# Antibody mutations against an Elizabethkingia GIY-YIG domain-containing protein

A tyrosine stands out on the strands of this site, with aliphatic side chains and a glutamate-rich helix nearby. It belongs to a GIY-YIG domain-containing protein from Elizabethkingia, and the binder is an antibody Fv.

Target sequence, possibly one domain of the protein: MKLVSGIYIFYCSVTKDVFIDASVIVRQKIKHHIRMLKAGAHSNKELQDLYNTYGAATIHFEIVDRSEEQFHAEKLKEIQEELKAKKL

Starting Fv: VH: QVQLQQSGPRLVRPSQTLSLTCAISGDSRGSDSVAWSWIRQSPSRGLEWLGRTYYKSSWQNDYAVSVKSRITVNPDTSRNQFTLQLNSVTPEDTALYYCARSIILVMTLREFGFHYWGQGTLVTVSS VL: QSALTQPASVSGSPGQSITISCTGTSSNIGGQDYVNWYQQHPDKAPKVLLYEDKPATSGVSSRFSGSKSGNTASLTISGLQAEDQADYHCSSYASGNTVVFGGGTKLTVL

Backbone model:
């Protein structure tokens, strides 16, 4: 699997809550988050509660920016503001 | 910072095609969760959204009903720009044209507003 | 003719509150979650002010607020200041994945 570096989100279609983070291994991080949500063991309690309440079909994910690690802090701040996102 | 720089002619004859280009700098997110729009402004109609392009498996377009038969918005990823072509123009197409960028979540098509605008290009359609 | 109806002008004195309305139909404002507001000073491009009734950026003053009821959205500016004198535009999604704007409202600060 090719490594993807950038910014990604999880999004609840019912509440419109957006959760955001950056990683140099975005695809692996997304898979980890999905595994934790399915297991009921995700460290973000708010996201876990949304997943449990509204179901897996309402939780979406998306890579919203591809950039190298040196740009993550700047890009994360900008995109988090634009989306009114919460830290994942 | 993302910057949008517009270029194109200022005078176009009736029945011809209006072509404008919007060049993008300061952003490495070419096709990721962005929509590229054209919006025009005239005293009689105010702001008028013309259409957009965005990438979901392939480039997609949405166009305003009023211009759908005459408009094309094309991405040019190799040049980091996108274009407007509006065919068969009349004096009613005289307006200040803007390109704009928004974040769009392509899974749901939720668009978060036009945060970045080009400088505007006043296009006059006249004989 | 704009798809969304705004008053052509409104005025207020410094310190007052004013409200600008934006009325559409069930195919746009009434049926959509997304109503945005833009501020435009003379000879400048519009600047996004609110999206979905919330400040679009942290630089937008809390004096600006939005609401929506049925087919009508409203922008309220409290504590009116001279720099608020500008044109204000609303926008909404419409059926067919399109965007529509209001005709614009010129705010004069007396």
């Amino acid at each position: 699997m090719k490594l993807v570096s950038g910014i990604y989100i999880f999004y609840c279609s019912v509440t419109k809550d957006v959760f955001i983070d950056a990683s140099v291994i975005v695809r692996q991080k997304i898979k980890h988050h999905i595994r934790m949500l399915k297991a009921g063991a995700h460290s973000n309690k708010e996201l876990q509660d949304l997943y449990n309440t509204y179901g897996a079909a309402t939780i979406h994910f998306e890579i919203v920016d591809r950039s190298e690690e040196q740009f993550h802090a700047e890009k994360l701040k900008e995109i988090q503001e634009e989306l009114k996102a919460k830290k994942l | 910072q993302v910057q949008l720089q517009q270029s194109g002619p200022r005078l176009v004859r009736p029945s011809q095609t209006l072509s404008l280009t919007c060049a993008i700098s300061g952003d490495s997110r070419g096709s990721d969760s962005v929509a590229w729009s054209w919006i025009r402004q005239s005293p009689s109609r105010g702001l008028e959204w013309l259409g957009r392009t965005y990438y979901k498996s392939s480039w997609q377009n949405d166009y305003a009903v009023s211009v759908k038969s005459r408009i094309t918005v094309n991405p040019d990823t190799s040049r980091n720009q996108f274009t407007l072509q509006l065919n068969s123009v009349t004096p009613e197409d005289t307006a200040l044209y803007y390109c704009a960028r928004s974040i769009i979540l392509v899974m749901t098509l939720r668009e978060f507003g036009f945060h970045y605008w080009g400088q505007g290009t006043l296009v006059t359609v006249s004989s | 003719q704009s798809a969304l109806t705004q008053p052509a002008s409104v005025s207020g004195s410094p310190g007052q509150s004013i409200t600008i309305s934006c009325t559409g139909t069930s195919s746009n404002i009434g049926g959509q979650d997304y109503v945005n507001w833009y501020q435009q000073h003379p000879d400048k491009a519009p600047k996004v002010l609110l999206y979905e009734d919330k400040p679009a950026t942290s630089g937008v003053s809390s004096r600006f607020s939005g609401s929506k009821s049925g087919n009508t959205a409203s922008l309220t500016i409290s504590g009116l200041q001279a720099e608020d004198q500008a044109d204000y535009h609303c926008s909404s999604y419409a059926s067919g994945n399109t965007v529509v704007f209001g005709g614009g409202t010129k705010l004069t600060v007396l």

Every structure and binding effect here is predicted by computer, not measured. Binder residues are marked heavy or light, and numbering is sequential along each chain, not by an antibody scheme. Each step is compared with the template, meaning the best design so far.

## The heavy loops across the strands and helix

Step 1 combines heavy R29N and L105I, and predicted binding is greatly reduced. Heavy Arg29 only grazes target Arg66, whereas heavy Leu105 in CDR-H3 rests against target Ile9, Tyr11 and Glu62. Disturbed packing is a plausible cause, but the variant has no reliable pose and the two effects cannot be separated.

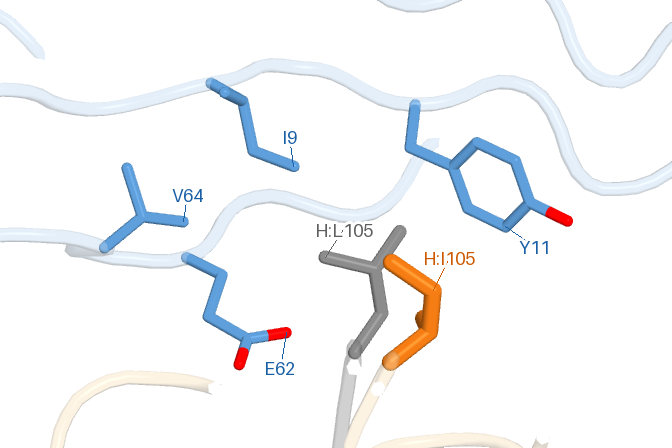
Heavy L105I overlaid on the earlier pose near target Ile9, Tyr11 and Glu62, with the old side chain gray, the new orange and the target blue. Dashes in these pictures mark polar contacts in a single prediction; the description keeps to bonds found in a majority of the models.

Step 2, heavy V106E with T108S, reduces predicted binding. In the template, the heavy Val106 backbone hydrogen-bonds to target Glu62, and heavy Thr108 lies against target Tyr11. The new contacts are uncertain, but glutamate could repel Glu62, and serine offers the ring less surface.

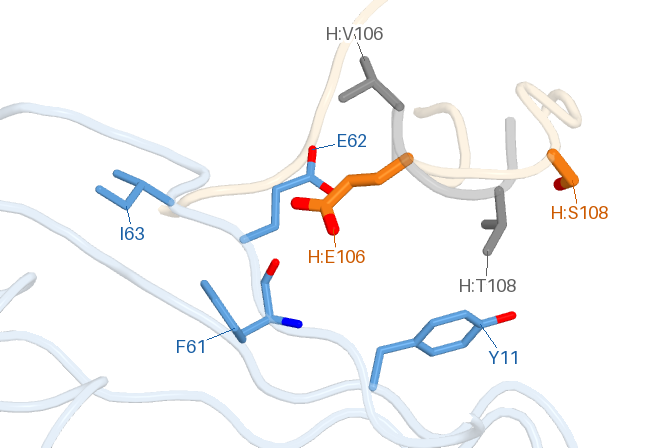
Heavy V106E and T108S overlaid on the earlier pose, with target Tyr11 and Glu62.

With heavy D32F and F112R in step 3, predicted binding is reduced. Heavy Asp32 normally forms a salt bridge with target Arg66, while heavy Phe112 covers target Leu83. Arginine seems a poor partner for leucine, though no dependable pose emerges and either mutation could be responsible.

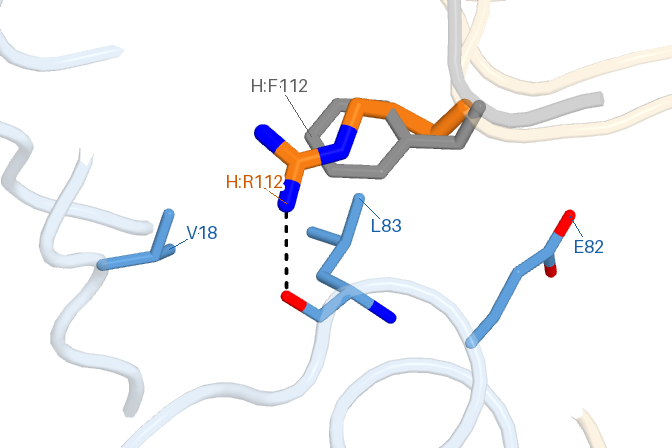
Heavy F112R beside target Val18, Glu82 and Leu83.

Step 4 pairs heavy R101H with R110K and reduces predicted binding. Heavy Arg101 forms a salt bridge with target Glu82, and heavy Arg110 lies along target Tyr11 and Lys16, hydrogen-bonding to the latter's backbone. The shorter replacements may miss these partners, but their placement is unresolved.

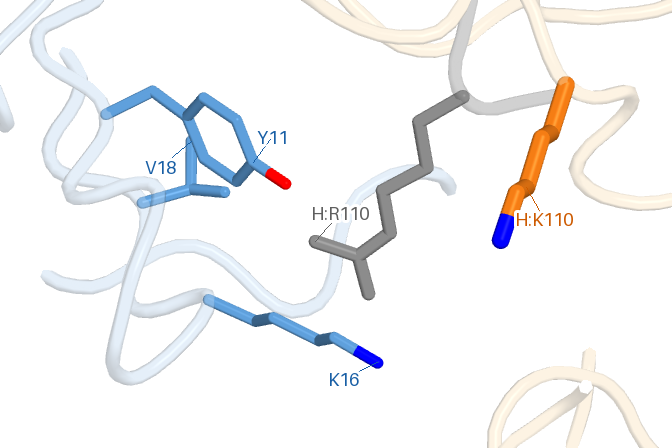
Heavy R110K overlaid on the earlier pose, with target Tyr11, Lys16 and Val18.

Heavy F112L and light A56L, in step 5, also reduce predicted binding. Light Ala56 only brushes target Glu81 and Lys84. Leucine might crowd that spot, or target Leu83 might be less well covered without the heavy Phe112 ring. With no trustworthy pose, both remain possible.

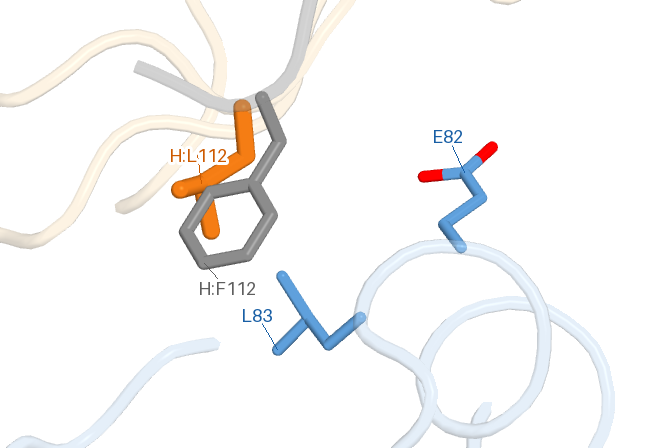
Heavy F112L beside target Glu82 and Leu83.

## CDR-H1 and the base of CDR-H3

Step 6 makes heavy D32L alone, and predicted binding is improved. The salt bridge to target Arg66 goes, but leucine contacts target Ile63, Val64 and Arg66, and its backbone hydrogen-bonds to that of Val64. A close fit along the strand appears to be worth more than the charge pair. This variant becomes the template.

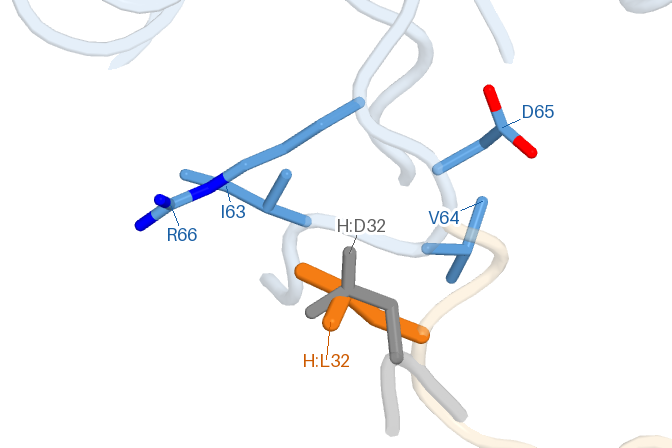
Heavy D32L with target Ile63, Val64, Asp65 and Arg66.

In step 7, heavy R101Y sharply reduces predicted binding. Heavy Arg101 makes only marginal contact with target Glu82 in this template, and the variant cannot be placed reliably, so contacts do not explain the size of the loss. Arginine may support the loop's shape or complement the acidic helix.

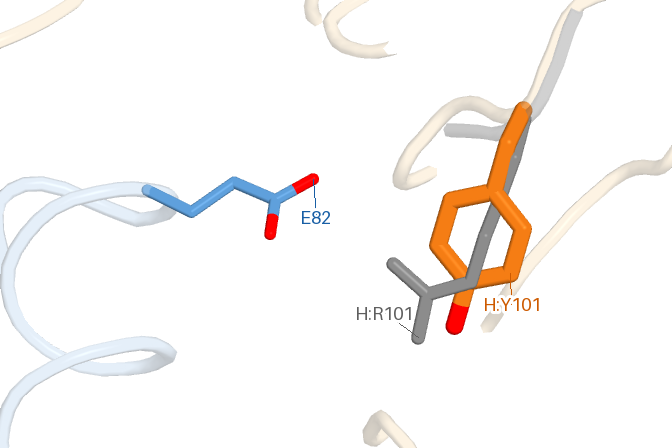
Heavy R101Y overlaid on the earlier pose near target Glu82.

Step 8 tries heavy L32T, leaving predicted binding essentially unchanged. Threonine keeps the backbone pairing with target Val64 and the contact with Arg66, and trades packing on Ile63 and Val64 for hydrogen bonds to their backbones. Light Tyr51 also gains a bond to the target Leu83 backbone. The shared strand pairing may matter more than hydrophobicity. The template keeps leucine.

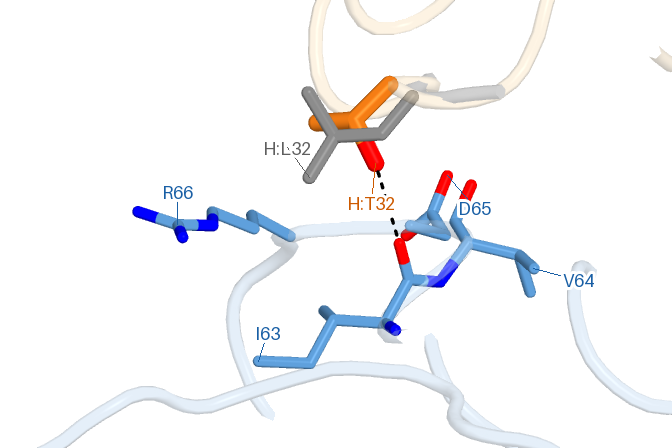
Heavy L32T with target Ile63, Val64, Asp65 and Arg66.

After heavy S31D in step 9, predicted binding is greatly reduced. Heavy Ser31 hydrogen-bonds to target Asp65. The new pose is uncertain, but replacing a hydroxyl donor with a carboxylate probably turns that attraction into repulsion.

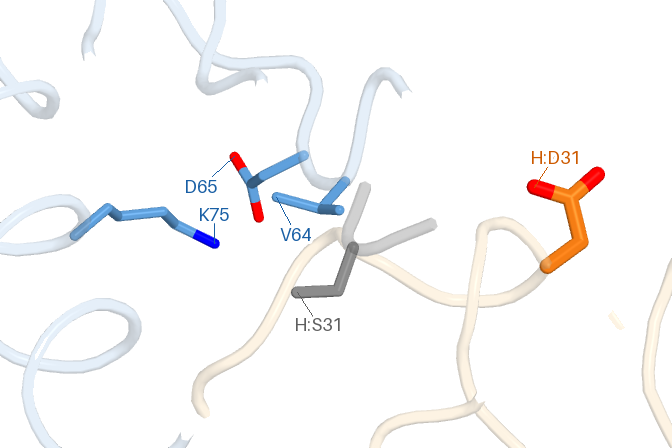
Heavy S31D overlaid on the earlier pose, with target Val64, Asp65 and Lys75.

## The CDR-H3 tip and its surroundings

Step 10 brings heavy V106L and G113P, and predicted binding is greatly improved. Heavy Leu106 keeps the backbone bond to target Glu62, and heavy Pro113 just reaches target Glu82, where glycine has no stable contact.

The larger changes are nearby. Heavy Met107 gains a backbone hydrogen bond to target Tyr11 and packing against His60, while heavy Leu105 leaves target Ile9 and Glu62, and heavy Thr108 leaves Tyr11. Proline may stiffen the loop in a favorable shape, although neither mutation is tested alone. Both enter the template.

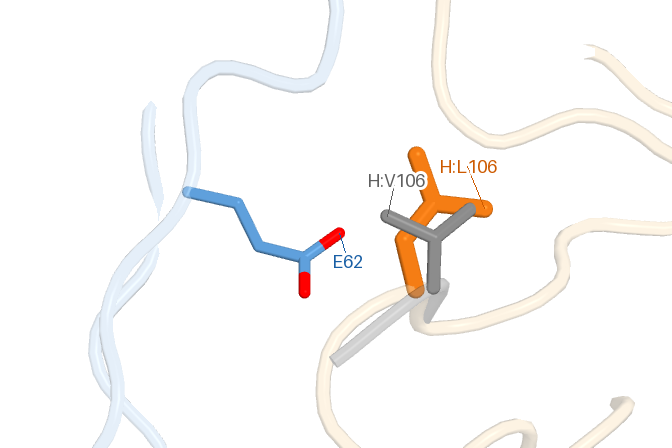
Heavy V106L beside target Glu62.

Heavy S28Y and I104V make up step 11, which reduces predicted binding. Neither residue at heavy 28 holds a steady target contact, and both at heavy 104 merely skim target Glu62. Heavy Leu106 even gains packing on Glu62, so the contacts leave this loss unexplained.

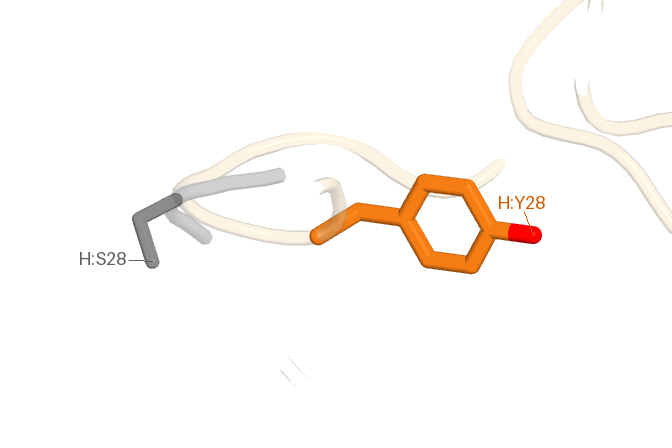
Heavy S28Y, with the old binder overlaid on the new pose and no target residue close enough to draw.

Step 12 tests heavy L105I by itself, and predicted binding is reduced. Isoleucine keeps target Tyr11 and adds Ile9, while heavy Leu106 and Thr108 gain packing too. However, the heavy Met107 backbone bond to Tyr11 disappears. Branching next to the backbone may shift the loop at a cost that extra packing does not repay.

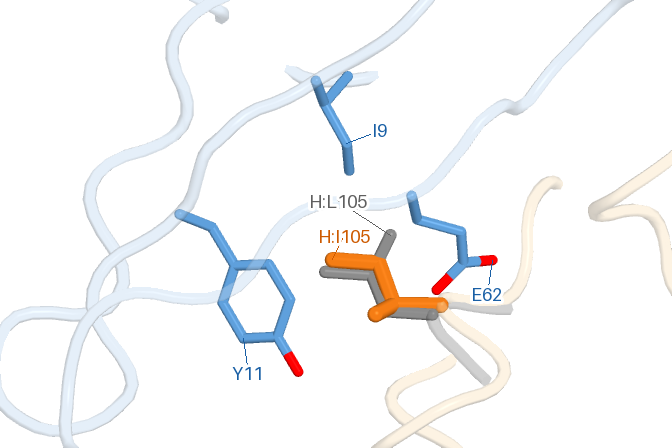
Heavy L105I with target Ile9, Tyr11 and Glu62.

## The acidic helix and the returning side of CDR-H3

In step 13, heavy H115R and light D53N improve predicted binding. Arginine retains histidine's packing against target Glu82 and adds a salt bridge to Glu81. Light 53 has no lasting target contact before or after. The bridge is therefore the likelier explanation, though it is not isolated. Both mutations are carried forward.

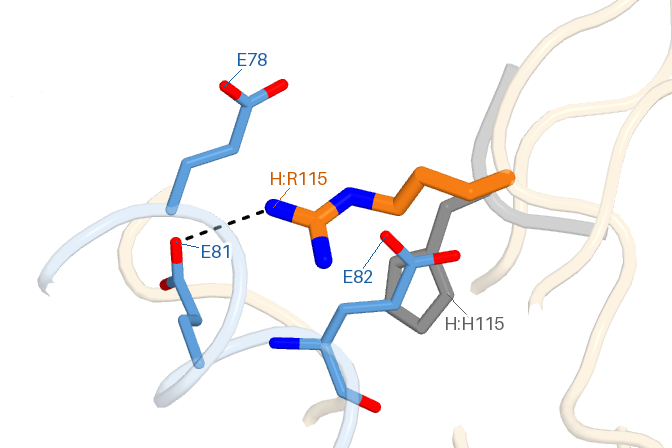
Heavy H115R with target Glu78, Glu81 and Glu82.

Step 14 combines heavy R110P with the reversion R115H, greatly reducing predicted binding. Proline loses the packing and hydrogen bond at target Lys16, and histidine keeps target Glu82 but gives up the Glu81 bridge. Heavy Leu105 regains target Ile9 and Glu62, apparently too little to offset losses at two places.

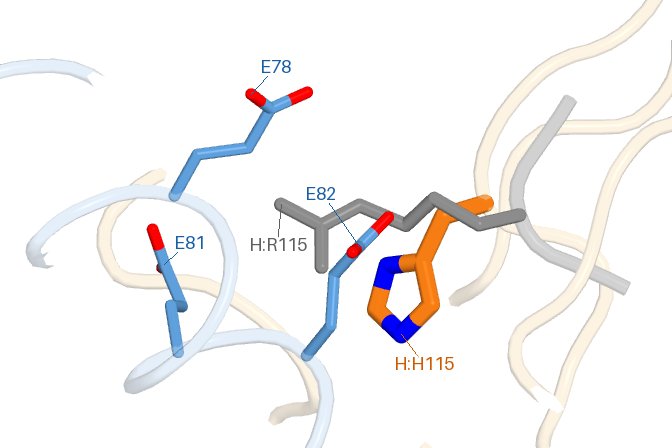
Heavy R115H with target Glu78, Glu81 and Glu82.

With heavy F112H in step 15, predicted binding is strongly reduced. Histidine still touches target Leu83, but two hydrogen bonds vanish: heavy Met107 to target Tyr11, and heavy Arg110 to target Lys16. This suggests that the larger, nonpolar ring both suits Leu83 and helps position the rest of the loop.

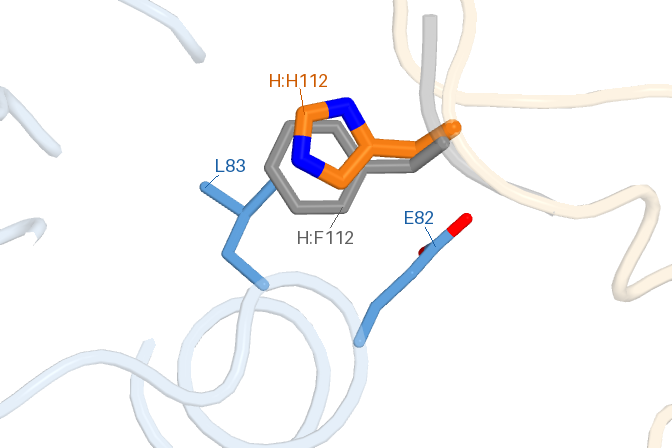
Heavy F112H beside target Glu82 and Leu83.

Step 16 introduces heavy L106I and R115E, and predicted binding is greatly reduced. In the template, heavy Leu106 lies against target Glu62 and bonds to it through the backbone, while heavy Arg115 pairs with target Glu81. No reliable pose results. Glutamate probably repels the acidic helix, and isoleucine may also distort the tip.

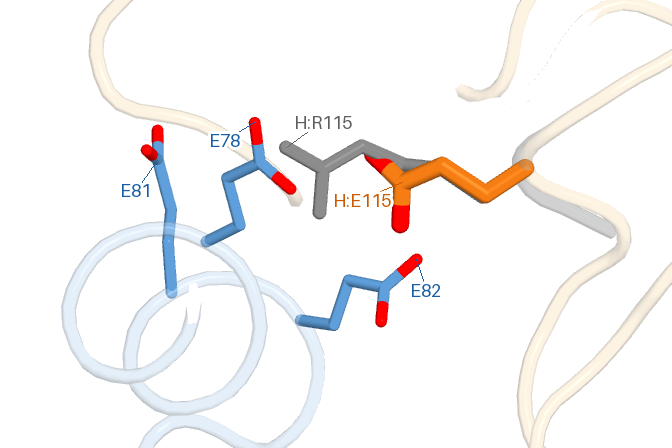
Heavy R115E with target Glu78, Glu81 and Glu82.

Heavy Y116R, in step 17, leaves predicted binding about unchanged. The hydrogen bond to target Glu78 becomes a salt bridge, but heavy Arg115 loses its own bridge to target Glu81. The gain and loss seem to cancel, and the template keeps tyrosine.

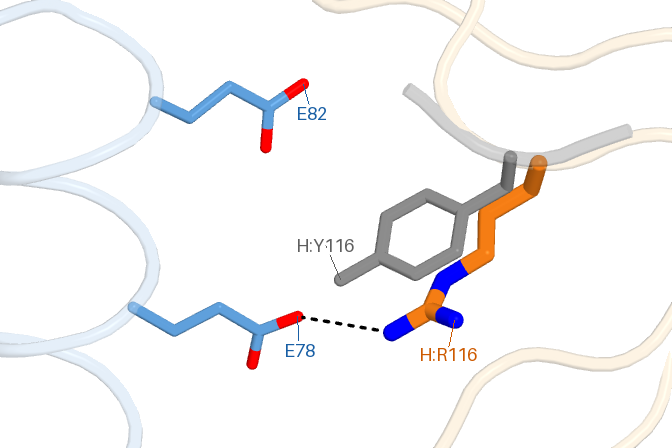
Heavy Y116R beside target Glu78 and Glu82.

## The whole interface

The best design is the step 13 variant, carrying heavy D32L, V106L, G113P and H115R plus light D53N. Its predicted binding is greatly improved over the start, and its interface is modelled with confidence.

Its sequence: VH: QVQLQQSGPRLVRPSQTLSLTCAISGDSRGSLSVAWSWIRQSPSRGLEWLGRTYYKSSWQNDYAVSVKSRITVNPDTSRNQFTLQLNSVTPEDTALYYCARSIILLMTLREFPFRYWGQGTLVTVSS VL: QSALTQPASVSGSPGQSITISCTGTSSNIGGQDYVNWYQQHPDKAPKVLLYENKPATSGVSSRFSGSKSGNTASLTISGLQAEDQADYHCSSYASGNTVVFGGGTKLTVL

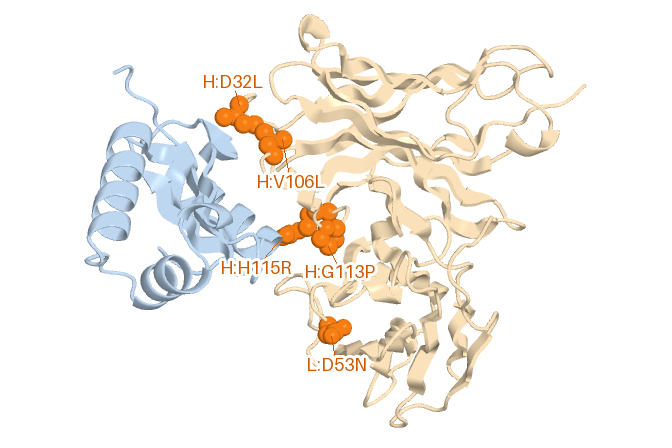
The whole final complex, with the target pale blue, the binder pale orange and side chains that differ from the start as orange spheres.

Along the strands, the predictions favor backbone hydrogen bonds supported by uncharged side chains. Leucine or threonine at heavy 32 pairs with target Val64. Heavy Leu105, Leu106 and Met107 cover target Tyr11, His60 and Glu62, in a loop that also carries heavy Pro113, while heavy Arg110 holds target Lys16.

At the helix, the predictions favor nonpolar cover for target Leu83, supplied by heavy Ile103 and Phe112, and donors or positive charges near the glutamates: arginine at heavy 101 and 115, and tyrosine or arginine at heavy 116.

They disfavor aspartate at heavy 31, tyrosine at heavy 101, isoleucine at heavy 105 and histidine at heavy 112. Acidic residues at heavy 106 or 115 and replacements for heavy Arg110 also look unfavorable, although that evidence comes only from paired mutations.